How does a binder grip a surface crowded with lysines and arginines, yet interrupted by greasy patches and exposed backbone? Each calls for different chemistry. The target is a bacterial tRNA (guanosine(18)-2'-O)-methyltransferase, and the binder is a nanobody, numbered sequentially rather than by an antibody scheme. Every structure and binding verdict here comes from computation, not experiment.

Target: MKKISIKNLEPLLTISRIKRIDKVLSKRSKGISVLLEDIYQGHNISAVLRTCDNLGIQNIYIVQNSNKINLSKGVSLGSEKWVTLNTKKSNETKKAFILRLKKEGYKIISTVPPYKKKSQTIEDFKIKKKMVIAFGNEEKGLSQEILGESDSFINIPMDGFNESYNISVSCAIIMNQIISQAKKQNKLTYLNKKEMNDLRLEWYIKSIRNSSKVIKNLMKKK

Starting binder: EVQLQESGGGLVQAGGSLRLSCAASGSISDNSLMGWYRQAPGKQREVVAVILEDGFSVYVDSVKGRFTISRDNAKNTVYLQMNSLKPEDTAVYYCNVADLILNIRHEWGKGTLVTVSS

A model of the two together, with the target as the first chain:
């Protein structure tokens, strides 16, 4: 099992796993991504990762003081290993991180409360091919560093007593609308063959290692 | 945060050998995947070889039998022994680390240039 060529990995996987990986990769997209600022509650992060996985969003950007990512058991259902987490460097400011994304061609779209004057509702928002949708801390929202570098702002209309949705719910509502509209408008960019093959290698290795760990754990319990 | 430093590149004649090393500073999980990648002029970065903590390794076909990846878990260092080098192996070589529990993208380093002359 050691020192195996890439082409020889498929015999180490079930046909079902290979077909599932191929199907998922064919629907993975780039260009439309999520940014999380200072989301430290594990269930919120875990739910966002699961939402992104299910929507085919490959890249998630993480901006926080630590690169330790806390997850809640059962909420992510292992989704964290199928998406790509891009973290801010410790010696980099939040502003510098946002400017790097802009240099790569991303538009920065910040989520804000519906009473912000220069925000569009999710229904009126104009889809862009390359954009990052930023979601902030549930209590504090997005920092001024990120808000100050935003290209536009989006909100979810609310008709109740509450001033906000839970952040994971906001992400699901906004990103489902955006991905659906991007597909309809032919503005969703799927991974190219090289990007898919790079992920396939990683996902094959993760699948092989997971099977090996399960077998080792069962042998320990005998 | 993981920081990566590649070393060991240089100019070598075809058929020669080089050993690359990459030290990773910071905390690396037991579930890490370390690897070597390369970018030839005018081409995209491609995987060369990857290795798990237990020594399970995977190579691109063009280097199988010539290159050997290894890691020293105590030093958080990954190595690439490159034998029977060909001009086609000329590239900037980069290392990287991936966490198999979390797929966190770490920044690429400056890399180390390998030039194989004919």
């Amino acid at each position: 099992m050691k020192k195996i060529s890439i082409k020889n990995l498929e015999p180490l996987l079930t046909i079902s796993r290979i077909k599932r990986i191929d199907k998922v990769l064919s629907k993975r997209s780039k260009g439309i991504s999520v940014l999380l600022e200072d989301i430290y509650q594990g269930h919120n992060i875990s739910a966002v990762l699961r939402t992104c996985d299910n929507l085919g969003i490959q890249n998630i950007y993480i901006v926080q003081n630590s690169n330790k990512i806390n997850l809640s058991k059962g909420v992510s259902l292992g989704s964290e290993k199928w998406v790509t987490l891009n973290t801010k460097k410790s010696n980099e400011t939040k502003k510098a991180f946002i400017l790097r994304l802009k240099k790569e061609g991303y538009k920065i779209i910040s989520t804000v409360p519906p009473y912000k004057k220069k925000s569009q509702t999710i229904e009126d928002f104009k889809i862009k091919k390359k954009m990052v949708i930023a979601f902030g801390n549930e209590e504090k929202g997005l920092s001024q560093e990120i808000l100050g570098e935003s290209d536009s702002f989006i909100n979810i209309p609310m008709d109740g007593f509450n001033e906000s949705y839970n952040i994971s719910v906001s992400c699901a509502i906004i990103m489902n609308q955006i991905i659906s509209q991007a597909k309809k408008q032919n503005k969703l960019t799927y991974l190219n063959k090289k990007e898919m093959n790079d992920l396939r290698l990683e996902w094959y290795i993760k699948s092989i290692r997971n099977s090996s760990k399960v077998i080792k754990n069962l042998m320990k319990k005998k | 945060e993981v920081q990566l430093q590649e070393s060991g590149g240089g100019l070598v004649q075809a058929g020669g050998s080089l050993r690359l090393s990459c030290a990773a500073s910071g905390s690396i999980s037991d579930n890490s995947l370390m690897g070597w990648y390369r970018q030839a002029p005018g081409k995209q970065r491609e995987v060369v070889a990857v290795i798990l903590e237990d020594g399970f390794s995977v190579y691109v076909d063009s280097v199988k039998g010539r290159f050997t990846i290894s890691r020293d878990n105590a030093k958080n260092t990954v190595y690439l022994q490159m034998n029977s080098l060909k001009p086609e192996d000329t590239a900037v070589y980069y290392c990287n680390v991936a966490d198999l529990i979390l797929n966190i993208r770490h920044e690429w380093g400056k890399g180390t240039l390998v030039t194989v002359s004919s």

Each candidate carries swaps in the binder and is compared with the reference, the best design so far.

## Candidate 1

Q: Binder Ser57 pairs backbones with target Ile4, and Ile104 rests against target Leu85. Do S57T and I104L make the binder less sticky?

A: Yes, much less, by prediction. No reliable pose emerges. Both swaps alter branching near the backbone, which may disturb the fit.

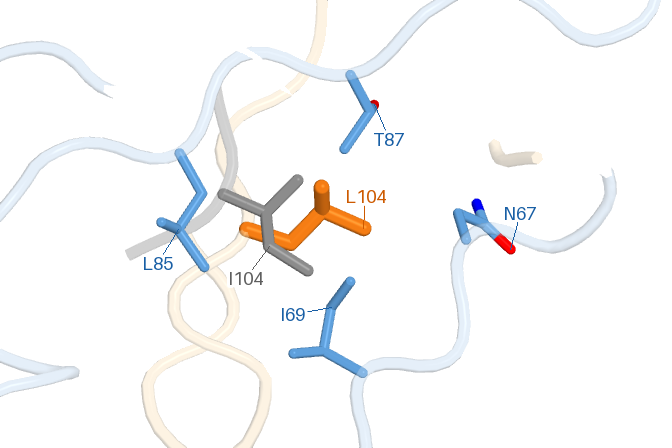
I104L on the earlier pose near Ile69 and Leu85, with the old side chain gray, the new one orange and target residues blue. Dashes in these pictures mark polar contacts in a single prediction; the description keeps to bonds found in a majority of the models.

## Candidate 2

Q: Binder Val58 nestles among target Ile6, Leu9 and Ile205, while Leu102 touches target Leu71 and Glu80. Do V58F and L102Y gain or lose affinity?

A: Predicted affinity falls sharply, with no dependable placement. Aromatic rings may be too bulky for one or both sites.

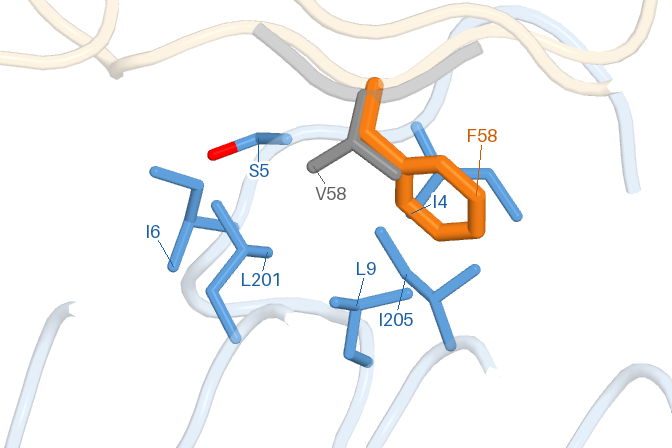
V58F on the earlier pose, among target Ile6, Leu9 and Ile205.

## Candidate 3

Q: S57A changes the binder residue paired with target Ile4, and I101L one that grazes target Glu80 and Lys81. Should binding be worse?

A: Yes, it is predicted to be far worse. Both contacts persist, so they do not explain the loss.

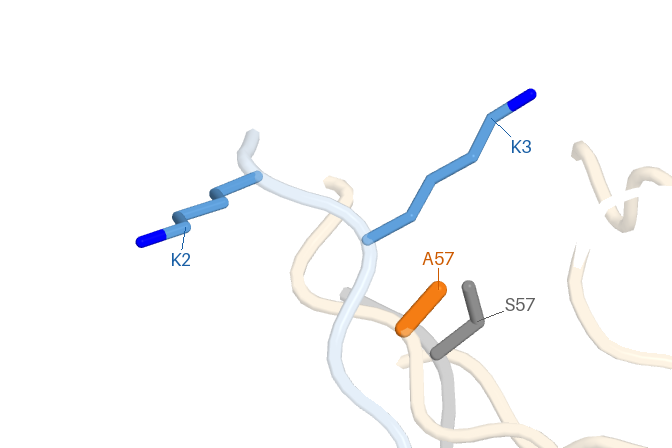
S57A beside target Lys2 and Lys3.

## Candidate 4

Q: Binder Phe56 covers target Met1, Ile4 and Leu9, next to Ser57's backbone pairing. Is the binder less sticky with F56H and S57L?

A: Yes, computed stickiness drops steeply, and the pose is uncertain. Polar histidine may suit this greasy patch poorly, or leucine may crowd the pairing.

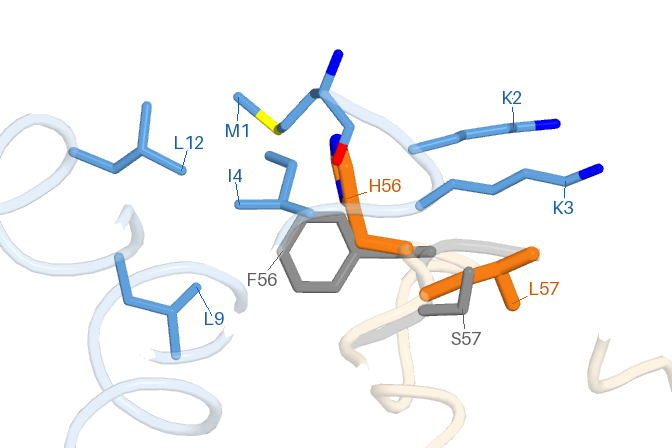
F56H and S57L on the earlier pose, near target Met1, Ile4 and Leu9.

## Candidate 5

Q: With the same contacts at stake, do F56L and S57D gain or lose affinity?

A: They lose heavily in the prediction, leaving no trustworthy pose. Leucine offers less surface than phenylalanine, and aspartate generally favors strands poorly; either could matter.

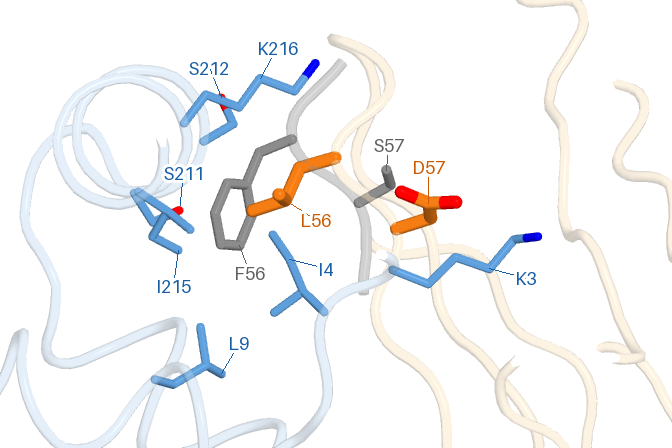
F56L and S57D, with target Ile4, Leu9, Ser212 and Ile215.

## Candidate 6

Q: Binder Ile101 brushes target Glu80 and Lys81; Asn103 hydrogen-bonds to target Val83, Thr84 and Leu85. Should I101R with N103G bind worse?

A: No, it is expected to bind better, and becomes the reference. Arg101 only skims Glu80, but Gly103 pairs backbones with it. Binder Ile104 leaves Leu85 for target Val83 and Glu202, His106 bonds to Glu202, and Arg105 loses its Leu85 pairing. Glycine's flexibility may let the CDR3 loop resettle, though neither swap is tested alone.

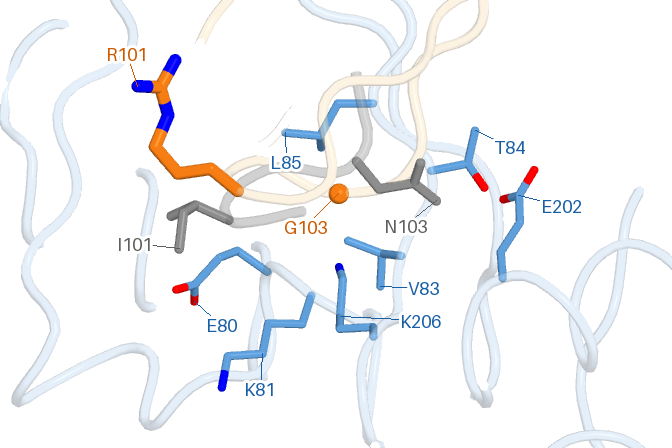
N103G and I101R near target Glu80, Val83 and Leu85.

## Candidate 7

Q: Binder Leu33 touches target Ile205; Tyr59 lies against target Lys3 and pairs backbones with Ile4 and Ile6. Do L33M and Y59D reduce stickiness?

A: Yes, greatly, as modelled. Met33 still reaches Ile205, but Asp59 loses the pairing, and binder Val58 loses Ile205. An acid beside a lysine apparently cannot replace the ring's support for this strand.

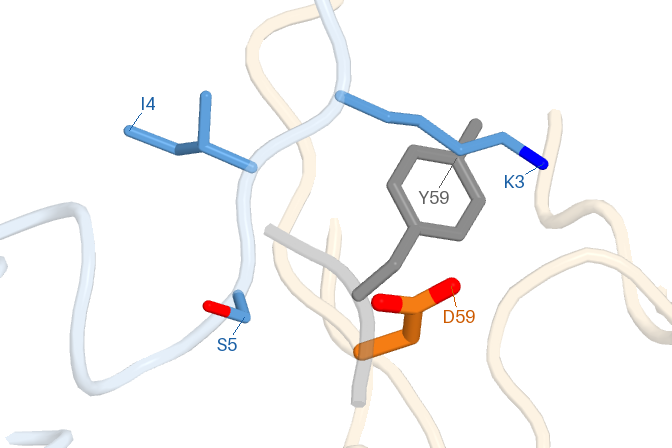
Y59D beside target Lys3, Ile4 and Ser5.

## Candidate 8

Q: Binder Ser57 now pairs with target Lys2 and Ile4; Ile104 pairs with target Val83 and touches Leu199 and Glu202. Do S57D and I104M gain or lose affinity?

A: A large loss is predicted. Asp57 merely brushes Ile4, Met104 hardly reaches Leu85, and binder His106 releases Glu202. Loosening two anchors probably outweighs Gly103's new bond to target Leu85.

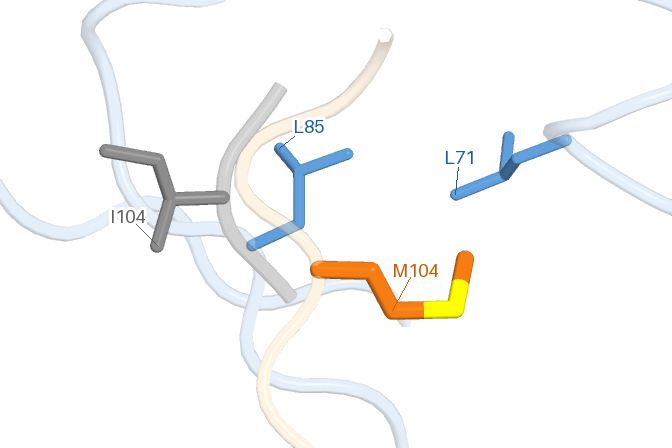
I104M near target Leu71 and Leu85, with the old binder laid onto the new pose.

## Candidate 9

Q: Binder Leu52 leans on target Ile205 and Arg209, and Phe56 on target Met1, Lys2, Ile4 and Leu9. Should L52R with F56R bind worse?

A: Yes, far worse by computation, with no settled pose. The arginines plausibly sacrifice hydrophobic packing while facing positive charges.

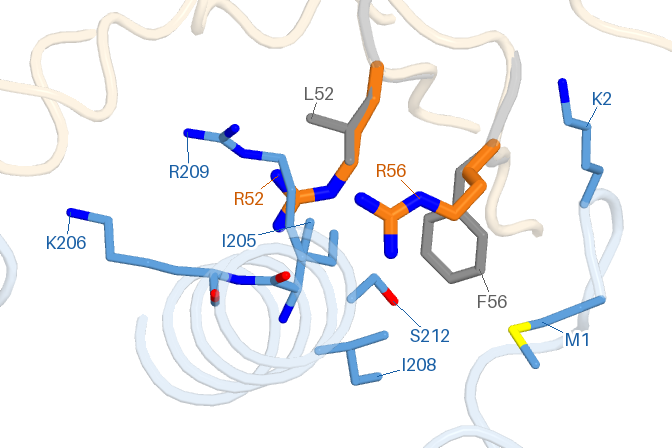
F56R and L52R on the earlier pose, near target Lys2, Ile205 and Arg209.

## Candidate 10

Q: Binder Val58 contacts target Ile4, Ile6, Leu9 and Ile205, and Gly103 pairs with target Glu80. Do V58I and G103N make the binder less sticky?

A: Yes, predicted stickiness falls a long way. Ile58 misses Ile4, while Asn103 returns CDR3 to roughly its starting contacts. Undoing the loop's rearrangement may be costly, as may an extra methyl in a snug pocket.

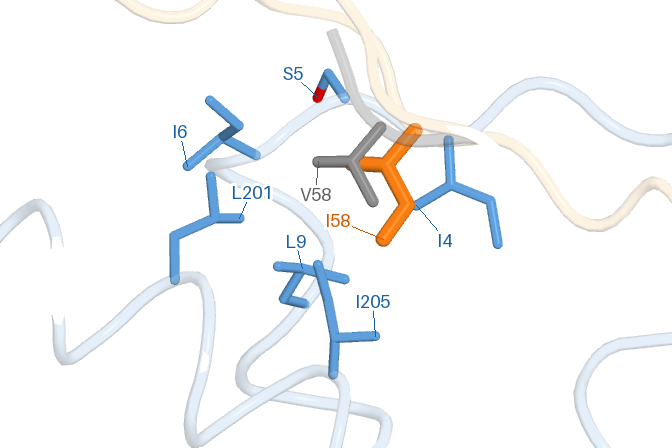
V58I among target Ile4, Ile6, Leu9 and Ile205.

## Candidate 11

Q: L33S changes the binder's contact with target Ile205, and Y59N its residue along target Lys3, Ile4 and Ile6. Is affinity gained or lost?

A: Much is lost in the model, and no convincing pose remains. Small polar side chains probably leave both surfaces poorly covered.

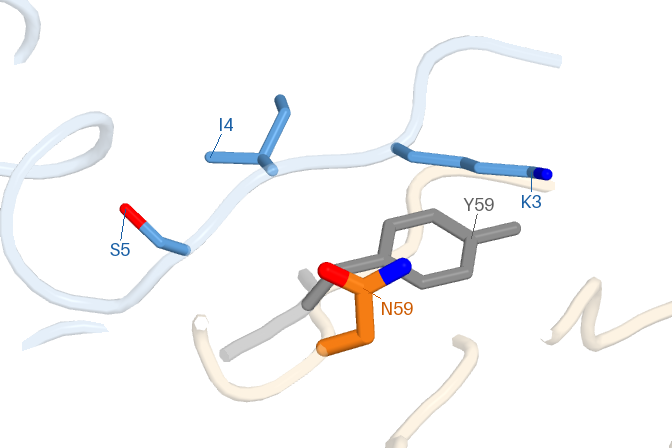
Y59N near target Lys3, Ile4 and Ser5.

## Candidate 12

Q: Binder Leu52 meets target Ile205 and Arg209, and Tyr59 pairs with target Ile4 and Ile6. Should L52M with Y59E bind worse?

A: Yes, much worse is the prediction. Met52 keeps its partners, but the pose shifts: Glu59 holds only a backbone bond to target Ser5, and binder Ser57 unpairs from Ile4. Again, the strand seems to depend on tyrosine.

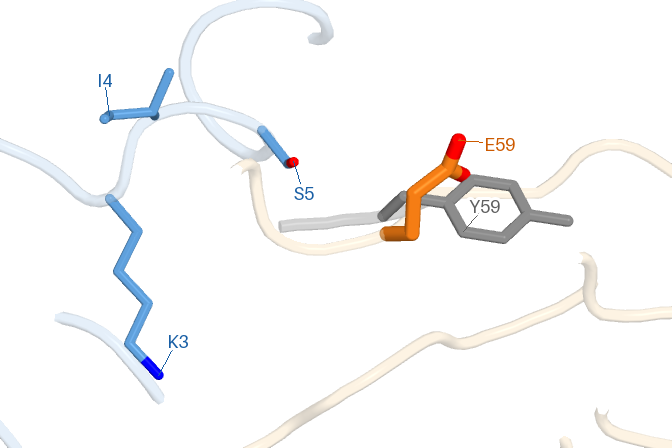
Y59E beside target Lys3, Ile4 and Ser5.

## Candidate 13

Q: Binder Gly55 scarcely touches target Lys2, while Leu52 rests on target Ile205 and Arg209. Do L52M and G55P reduce stickiness?

A: Yes, severely, according to the model, which finds no secure pose. Rigid proline may distort the CDR2 turn, though methionine is not cleared of blame.

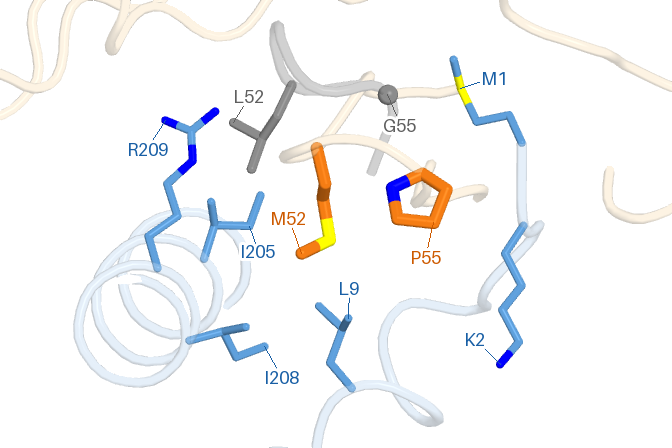
L52M and G55P near target Lys2, Ile205 and Arg209.

## Candidate 14

Q: Neither binder Ser27 nor Ala98 makes steady target contact. Do S27V and A98K gain or lose affinity?

A: They gain predicted affinity, and this candidate becomes the reference. Val27 still lacks a steady partner, while Lys98 forms a salt bridge with target Glu202. Binder residues 103 to 105 engage target Leu85, giving up the Val83 pairing. The salt bridge is a likely contributor, but it is not isolated.

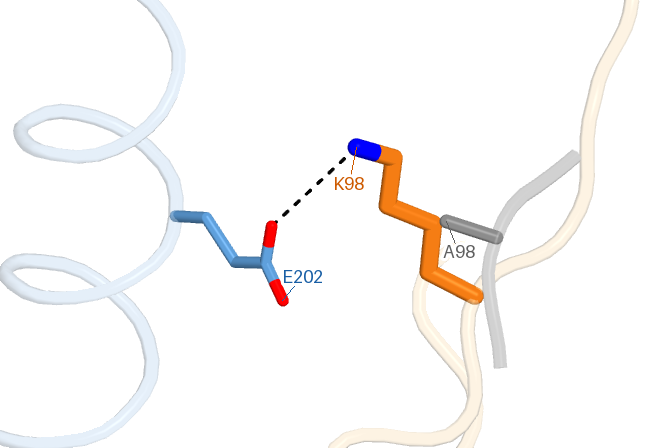
A98K beside target Glu202.

## Candidate 15

Q: Binder Leu33 and Val58 both touch target Ile205, and Val58 also meets target Ile4, Ile6 and Leu9. Should L33T with V58G bind worse?

A: Yes, it is computed to be far worse, without a credible pose. Glycine presumably empties the pocket, while threonine covers less of Ile205.

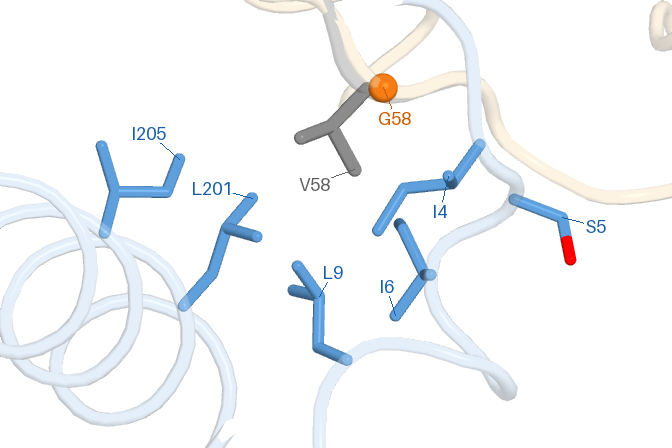
V58G on the earlier pose, among target Ile4, Ile6, Leu9 and Ile205.

## What the target wants

The best design is candidate 14, carrying S27V, A98K, I101R and N103G. It is predicted to bind far better than the start, with a confidently modelled interface.

Final binder: EVQLQESGGGLVQAGGSLRLSCAASGVISDNSLMGWYRQAPGKQREVVAVILEDGFSVYVDSVKGRFTISRDNAKNTVYLQMNSLKPEDTAVYYCNVKDLRLGIRHEWGKGTLVTVSS

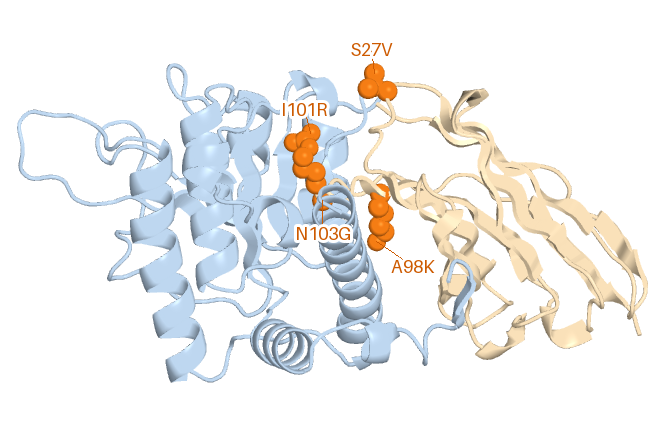
The final complex, target pale blue and binder pale orange, with side chains changed from the start as orange spheres.

Because swaps come in pairs, lessons about single positions remain inferences. The predictions favor a binder strand paired with target Lys2, Ile4 and Ile6, with small Ser57 and aromatic Tyr59. They favor hydrophobic cover for target Ile4, Leu9 and Ile205: a ring at binder position 56, valine at 58, and leucines at 33 and 52.

In CDR3, they favor flexible Gly103, Ile104 against target Leu85, and positive Lys98 facing target Glu202. Binder Arg101 is less certain, since it ends up near the like charge of target Lys73.

The predictions disfavor resizing Val58, placing proline at 55, putting charges on the hydrophobic patch, and trading the paired strand's residues for acids, even beside the target's lysines.